Reading an Antibody Interface with a Nostoc Response Regulator

The target is a response regulator from Nostoc, or possibly one domain of it: MPIPNTSTLEGLRVLVVDDDLDSCTWMTCLLEFYGIEVHSTFTVHQALATFVELRPDLVLSDIAMPGEDGYSLLRQIRQIEDRLDKSTPVIAVTGLGKLEARFSKLQARFDQWLLKPVDIDELIRAIAHLTGRSILISELTSSY

The site is mainly a helical surface, with hydrophobic side chains between acidic ones, bordered by a strand and the target's N-terminal loop.

The starting binder is an antibody Fv: VH: QVQLQESGPGLVKPSETLSLTCTVSGFSIDGYIWHWVRQAPGKGLEWLGVILGGELTKFNTPFTSRLTISVDTSKNQFSLKLSSVTAADTAVYYCARRSERVVSHWGQGTLVTVSS VL: EIVLTQSPDFQSVTPKEKVTITCRASQSVSYLLHWYQQKPDQSPKLLIKHASTLASGIPSRFSGSGSGTDFTLTINSLEAEDAATYYCQQLQKYRMTFGQGTKLEIK

Here is the predicted structure of the unmutated complex.
């Protein structure tokens, strides 16, 4: 019988990828409120190296980054996973000004797509769903 | 350029509620992480709690039943309420902005005295 | 909760000398240990972030080192304006903890 002292998400390992330091800081603090072990990276290169070493339960990636972007990250993760017969959930995060007509095809390649500013409950529900965890109503901001 | 300023009554009677407001200029409160910290006279710094962008709050364990932190986005302010105060709650109260797992900005501090 | 223990609690120092203050964490905080200076009747002021990175506008006579559980703040060639109380601080997830402080006075 689970008795939540913190969260049903306790102990998940999440890789956050965003080139904006303030966004990474905010996201890290938010996820840690739920007991998640967060690893933050600022480039696709760092993210790939960390992904291989850490083997996270989920990847949360911004799309628009200097150099390689979140689509490049997703592609390379899937290439690695083809050899391992694994499929790590990848959530994309993007701003409204970056939506284009071609996004519908690329959006479907991500496990979930979230718009900035990120809705906390939508994010937490997506993480729980994609990692096979249940979420309690008391763990959602909308319950207050 | 970022400025934080605490305001509120400097004297509060025992058993009443201590209420403070932090006015933020230079940054929108949304999308950032805001803390309350206090310092009793002659003592060290004590963390009270945190609010993320006006929605999620966490409190230091001793204050869980007495502390409320809230945001008024339209005024770019966040507030502290501490109920059932005693003399032990006499302190300088600071609002603070967190960045990069560090406090990057502090308010000027306001002394609140709990006395009859 | 992570407890931070500073040493010494108090030190009286001659100008131009080197000052060393230590902070020991009860468990590893990686590089996430920060130093603040607080003068009487003022707010704390960030000196060093992430163990060794000098905050904007802080004189180069201040430096920090360490990782894991043992950290050091160094003031090379102390100046009179450096008389203050110094605190180490960490942010484990959303919780802050502070060292008890080290008060420096000028002889």
């Amino acid at each position: 019988m689970p008795i939540p002292n913190t969260s049903t998400l306790e102990g998940l390992r999440v890789l956050v990828v965003d080139d904006d330091l303030d966004s990474c800081t905010w996201m890290t603090c938010l996820l840690e409120f739920y007991g998640i072990e967060v690893h933050s990276t600022f480039t696709v290169h760092q993210a790939l190296a960390t992904f291989v070493e850490l083997r996270p339960d989920l990847v949360l990636s911004d799309i628009a980054m200097p150099g390689e972007d979140g689509y490049s990250l997703l592609r390379q993760i899937r290439q690695i996973e083809d050899r391992l017969d694994k499929s790590t959930p990848v959530i994309a995060v993007t701003g409204l000004g970056k939506l284009e007509a071609r996004f519908s095809k690329l959006q479907a390649r991500f496990d979930q797509w979230l718009l900035k500013p990120v809705d906390i409950d939508e994010l937490i529900r997506a993480i729980a769903h994609l990692t096979g965890r249940s979420i309690l109503i008391s763990e959602l901001t909308s319950s207050y | 350029q970022v400025q934080l300023q605490e305001s509120g009554p400097g004297l509060v009677k025992p058993s009443e509620t201590l209420s403070l407001t932090c006015t933020v200029s230079g940054f929108s409160i949304d999308g950032y992480i805001w803390h309350w910290v206090r310092q009793a006279p002659g003592k060290g710094l004590e963390w009270l709690g945190v609010i993320l962008g006006g929605e999620l709050t966490k409190f230091n364990t001793p204050f869980t039943s007495r502390l409320t932190i809230s945001v008024d986005t339209s005024k770019n302010q966040f507030s502290l309420k501490l109920s059932s105060v005693t003399a032990a709650d006499t302190a300088v109260y600071y609002c603070a902005r967190r960045s990069e797992r560090v406090v990057s900005h502090w308010g000027q501090g306001t002394l609140v005295t709990v006395s009859s | 909760e992570i407890v931070l223990t500073q040493s010494p609690d108090f030190q009286s120092v001659t100008p131009k000398e080197k000052v060393t203050i230590t902070c020991r964490a009860s468990q590893s905080v990686s590089y996430l240990l920060h130093w603040y200076q607080q003068k009487p009747d003022q707010s704390p002021k960030l000196l060093i972030k992430h163990a060794s990175t000098l905050a904007s506008g802080i004189p180069s006579r201040f430096s920090g080192s360490g990782s894991g559980t043992d950290f050091t703040l160094t003031i090379n060639s102390l100046e009179a304006e450096d008389a203050a109380t110094y605190y180490c601080q960490q942010l484990q997830k959303y919780r802050m903890t502070f060292g008890q402080g080290t008060k420096l006075e000028i002889k």

Residues are numbered sequentially along each chain, and the binder's are marked heavy or light. All structures and binding effects here are computed, and only experiments could confirm them.

At the start, heavy I33 and L52 lie against target W26 and C29, while heavy V50, L52, L56 and K58 and light Y94 surround target F33. Heavy R97 and R101 form salt bridges with target D22 and E32, respectively. Each variant is built on and compared with the template, the best design so far.

Problem: Does heavy E100W/light K93H compromise recognition of the target?

Solution: No, predicted recognition improves greatly. Heavy E100 touches only target L21, whereas the tryptophan lies against target T25, T28 and S40 and makes a backbone hydrogen bond to T25. Light 93 contacts target E32 as either residue, and heavy K58 gains a hydrogen bond to the backbone of target F33. The broad indole plausibly covers this surface better, but neither mutation is tested alone. Both enter the template.

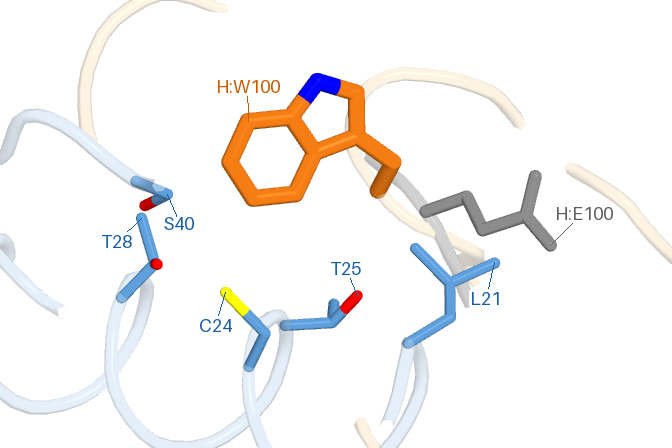
Heavy E100W, with the old side chain gray, the new one orange, and target L21, T25, T28 and S40 blue. Here and below, any dashes link polar atoms that lie close in one sampled model; the text goes by what most predictions agree on, which may be fewer bonds.

Problem: Predict the direction in which heavy L56D shifts affinity for the target.

Solution: Downward; predicted affinity drops sharply, and the leucine stays. It sits among target I3, F33, I120 and T141, a largely nonpolar patch where a carboxylate would probably be costly to bury. The variant has no reliable modelled placement.

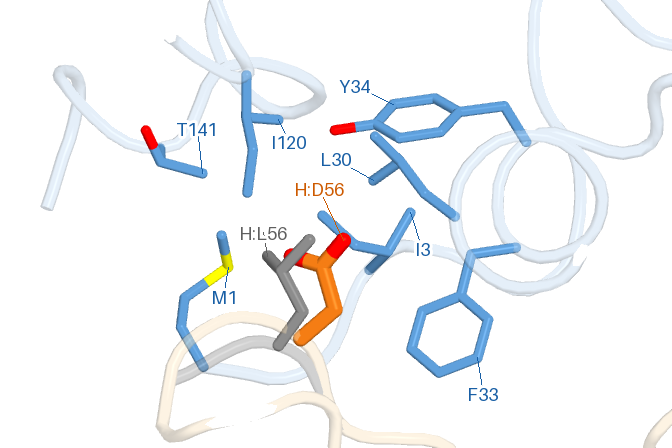
Heavy L56D laid onto the template's pose, near target I3, F33, I120 and T141.

Problem: Would the heavy I33H variant be a stronger or a weaker candidate for binding?

Solution: Much weaker, by prediction, so the template stands. This CDR-H1 isoleucine rests on target T25, W26 and C29. The histidine's contacts are uncertain, but its larger, polar ring may fit poorly so close to the helix.

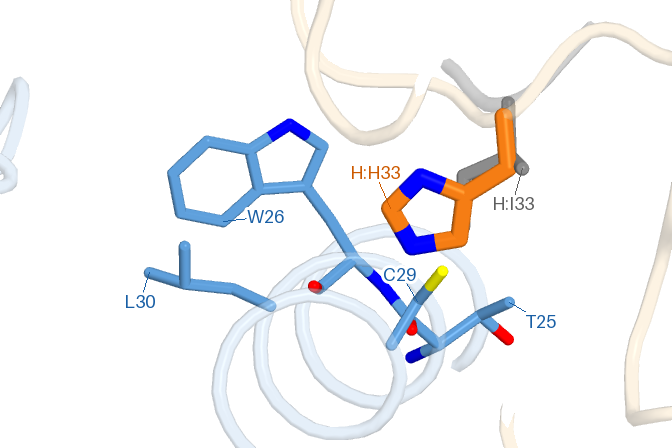
Heavy I33H laid onto the template's pose, near target T25, W26 and C29.

Problem: Which direction does binding move with light Y94H?

Solution: Steeply downward in the model, and the tyrosine is kept. It reaches from CDR-L3 to target F33. No dependable complex emerges with histidine, whose smaller, more polar ring is presumably a poorer partner for phenylalanine.

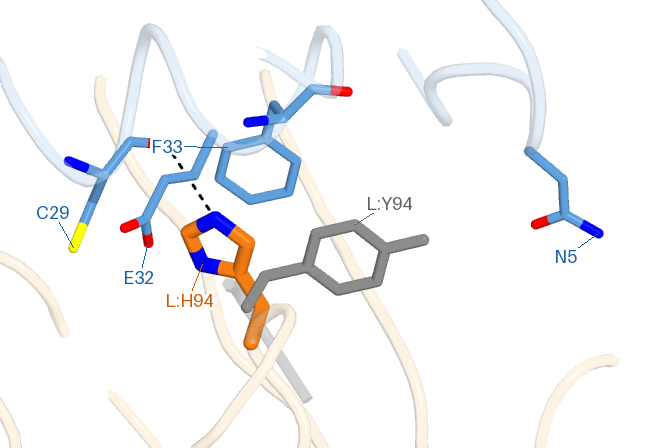
Light Y94H with target E32 and F33.

Problem: Does light R95G make the association less stable?

Solution: No, computed stability is about the same. Neither arginine nor glycine holds a lasting contact with the target, which may explain the indifference. The template keeps arginine.

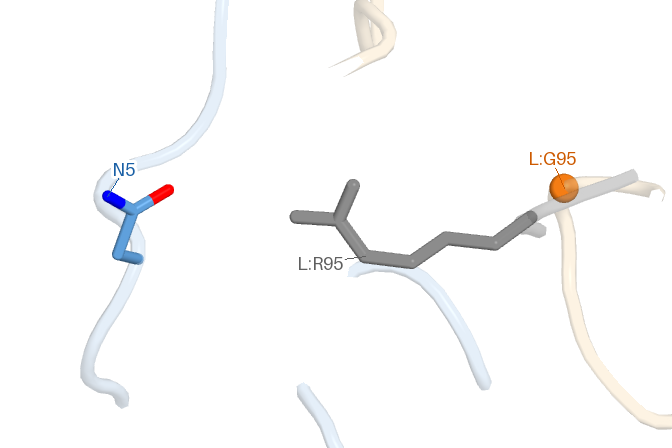
Light R95G with target N5.

Problem: Suppose light H93F is introduced. What happens to binding?

Solution: Predicted binding increases, and phenylalanine joins the template. Both rings lean on target E32, so the contacts alone do not explain the gain. A less polar ring may be easier to bury here.

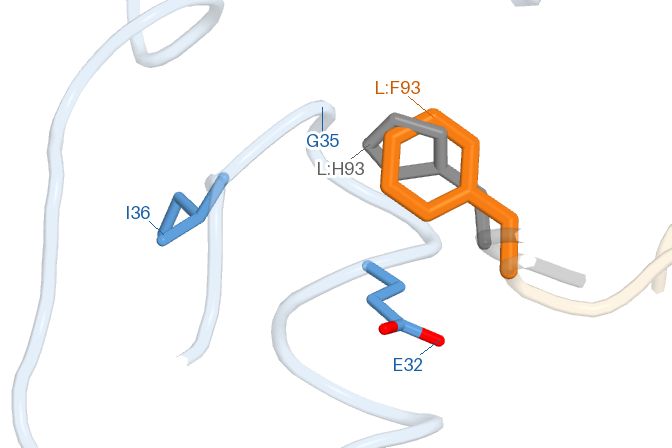
Light H93F with target E32, G35 and I36.

Problem: Does heavy L56Y compromise recognition of the target?

Solution: Yes, modelled recognition is compromised, so leucine remains. Tyrosine reaches the same target residues, I3, F33, I120 and T141. Taken with the aspartate result, this suggests that the patch prefers a moderately sized, wholly nonpolar side chain.

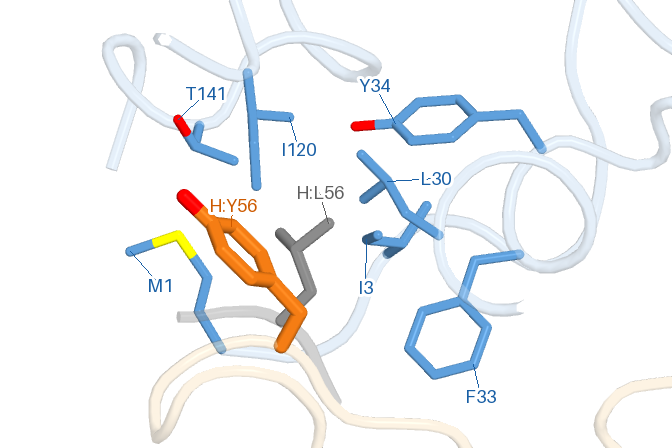
Heavy L56Y with target I3, F33, I120 and T141.

Problem: Predict the direction in which heavy T57S shifts affinity.

Solution: Neither direction; expected affinity is essentially unchanged, as is the template. This CDR-H2 threonine makes two kinds of hydrogen bond to the backbone of target M1. Serine preserves only the one from its own backbone, so the other appears dispensable.

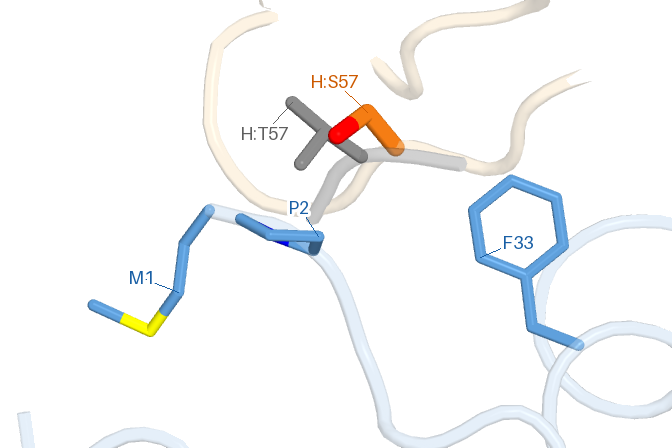
Heavy T57S with target M1, P2 and F33.

Problem: Would heavy R98Y/V103L be a stronger or a weaker candidate?

Solution: Far weaker, the prediction suggests, and neither mutation is kept. In CDR-H3, heavy R98 lies along target T25 and C29, while heavy V103 has no persistent target contact. The variant cannot be placed with confidence. A rigid ring might crowd the helix, or leucine might disturb the loop, but the effects cannot be separated.

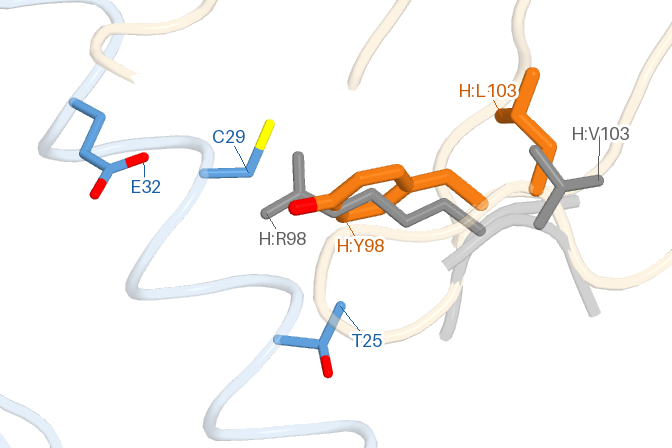
Heavy R98Y/V103L with target T25, C29 and E32.

Problem: Which direction does binding move with heavy I33L?

Solution: Downward, by a large predicted margin, and the mutation is dropped. Isoleucine's fit against target T25, W26 and C29 gives way to an uncertain arrangement. Leucine has the same size and similar hydrophobicity but branches differently, so shape seems to matter here.

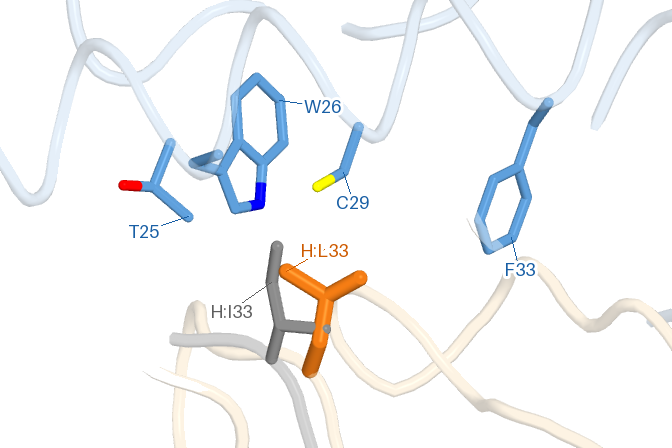
Heavy I33L with target T25, W26, C29 and F33.

Problem: Does light Y94F make the association less stable?

Solution: Yes, the modelled association becomes less stable, so tyrosine stays. In the current template it touches target E32 and F33, while phenylalanine retains only F33. Since histidine also fares poorly, both the six-membered ring and its hydroxyl probably contribute.

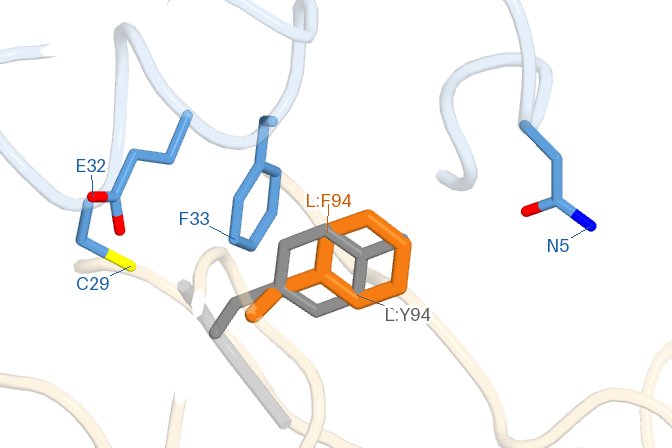
Light Y94F with target E32 and F33.

Problem: If heavy E55I is introduced, what happens to binding?

Solution: Computed binding stays put, and the template retains glutamate. The side chain trades contact with target I120 for target T141 and Y144, while the backbone still hydrogen-bonds to that of target M1. The backbone may matter more than the side chain at this position.

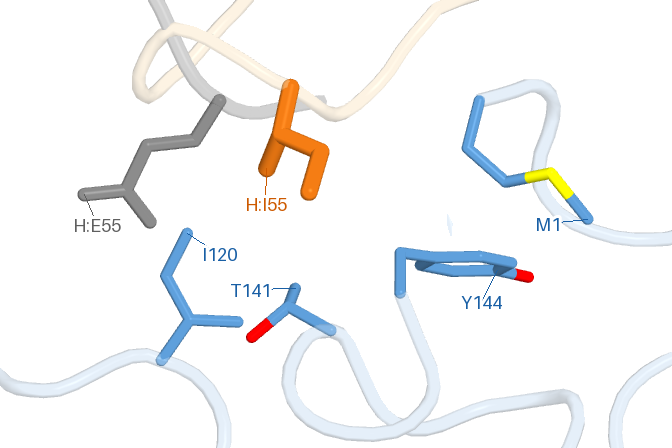
Heavy E55I with target M1, I120, T141 and Y144.

Problem: Does heavy I33N compromise recognition of the target?

Solution: Yes, predicted recognition suffers badly, and the template is unchanged. Asparagine puts a polar amide where isoleucine meets target T25, W26 and C29. Its own contacts are unresolved, but it may shed water without finding hydrogen-bond partners in return.

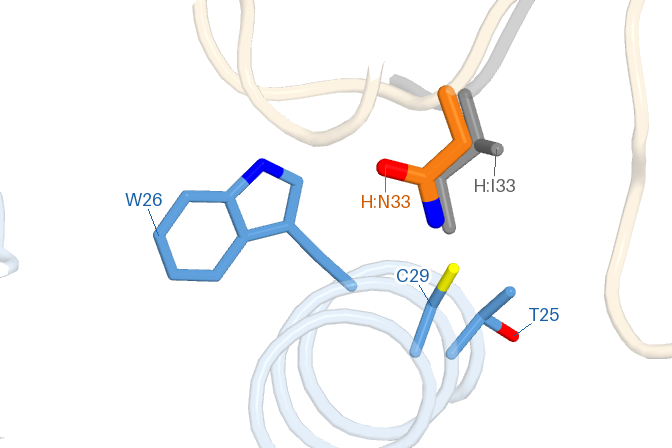
Heavy I33N laid onto the template's pose, near target T25, W26 and C29.

Problem: Predict the direction in which heavy I33P shifts affinity.

Solution: Upward; predicted affinity rises greatly, and proline enters the template. It keeps contact with target T25 and C29 but gives up W26. Heavy F27 now reaches target D22, heavy Y32 reaches target T25, and heavy W100 hydrogen-bonds to target S40. In exchange, heavy L56 leaves target I120, and heavy K58 loses its packing against target I3 and its bond to the backbone of target F33. Compact, nonpolar and rigid, proline may let CDR-H1 settle against the helix in a way that histidine, leucine and asparagine do not.

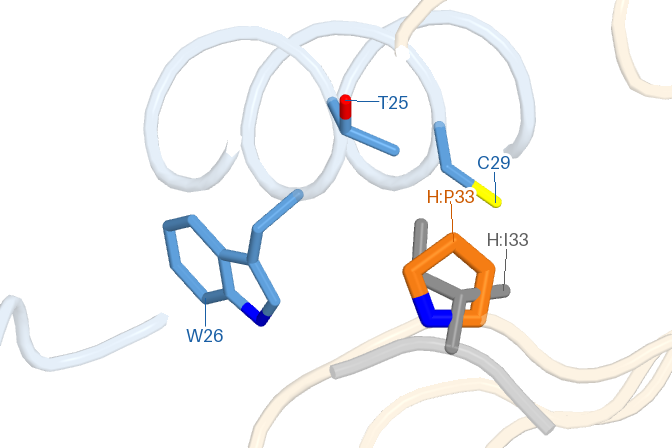
Heavy I33P with target T25, W26 and C29.

Problem: Would heavy K58Y be a stronger or a weaker candidate?

Solution: Much weaker, as modelled, so lysine is retained. In this template it lies against target F33 and hydrogen-bonds to the backbone of target I3. Tyrosine yields no trustworthy arrangement, perhaps because a stiff ring cannot do both jobs of a flexible, amine-tipped chain.

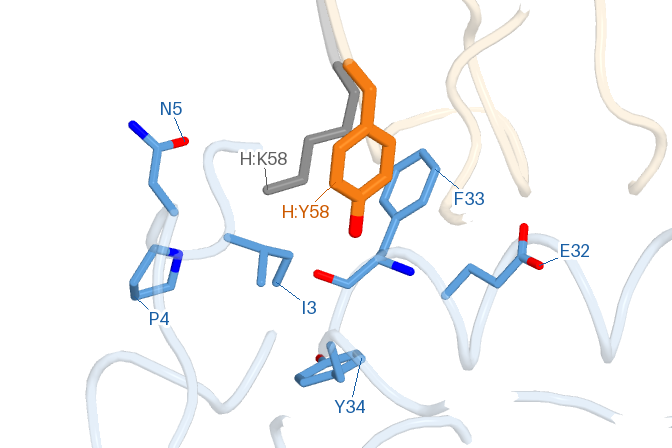
Heavy K58Y laid onto the template's pose, near target I3, N5 and F33.

The best design carries heavy I33P/E100W and light K93F, and is predicted to bind far better than the start: VH: QVQLQESGPGLVKPSETLSLTCTVSGFSIDGYPWHWVRQAPGKGLEWLGVILGGELTKFNTPFTSRLTISVDTSKNQFSLKLSSVTAADTAVYYCARRSWRVVSHWGQGTLVTVSS VL: EIVLTQSPDFQSVTPKEKVTITCRASQSVSYLLHWYQQKPDQSPKLLIKHASTLASGIPSRFSGSGSGTDFTLTINSLEAEDAATYYCQQLQFYRMTFGQGTKLEIK

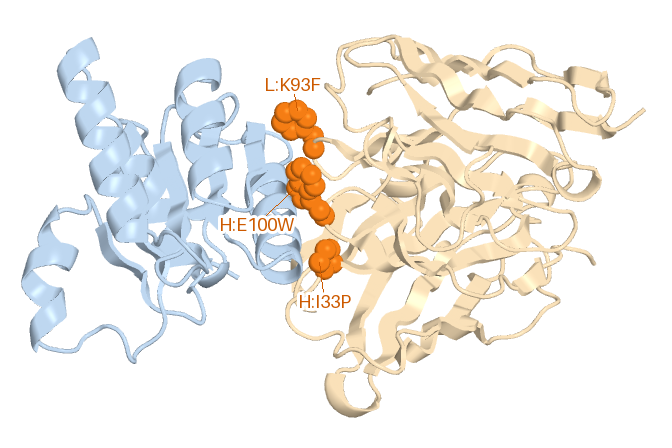
The final complex, with the target pale blue, the binder pale orange, and side chains that differ from the start as orange spheres.

For this target, the predictions favor a close-fitting nonpolar centre flanked by salt bridges. Proline at heavy 33 and leucine at heavy 52 cover the helix around target C29. Heavy V50, L52, L56 and K58 and light Y94 enclose target F33. Heavy R97 and R101 pair with target D22 and E32, although these arginines, like heavy V50 and L52, are never varied.

At the edges, the favored design has phenylalanine at light 93, finally lying against target G35 and E37, and tryptophan at heavy 100, spanning target L21, T28, S40 and F42. Heavy 55, heavy 57 and light 95 tolerate the substitutions tried. The predictions argue against histidine, leucine or asparagine at heavy 33, aspartate or tyrosine at heavy 56, tyrosine at heavy 58, the heavy R98Y/V103L pair, and trading light Y94 for histidine or phenylalanine.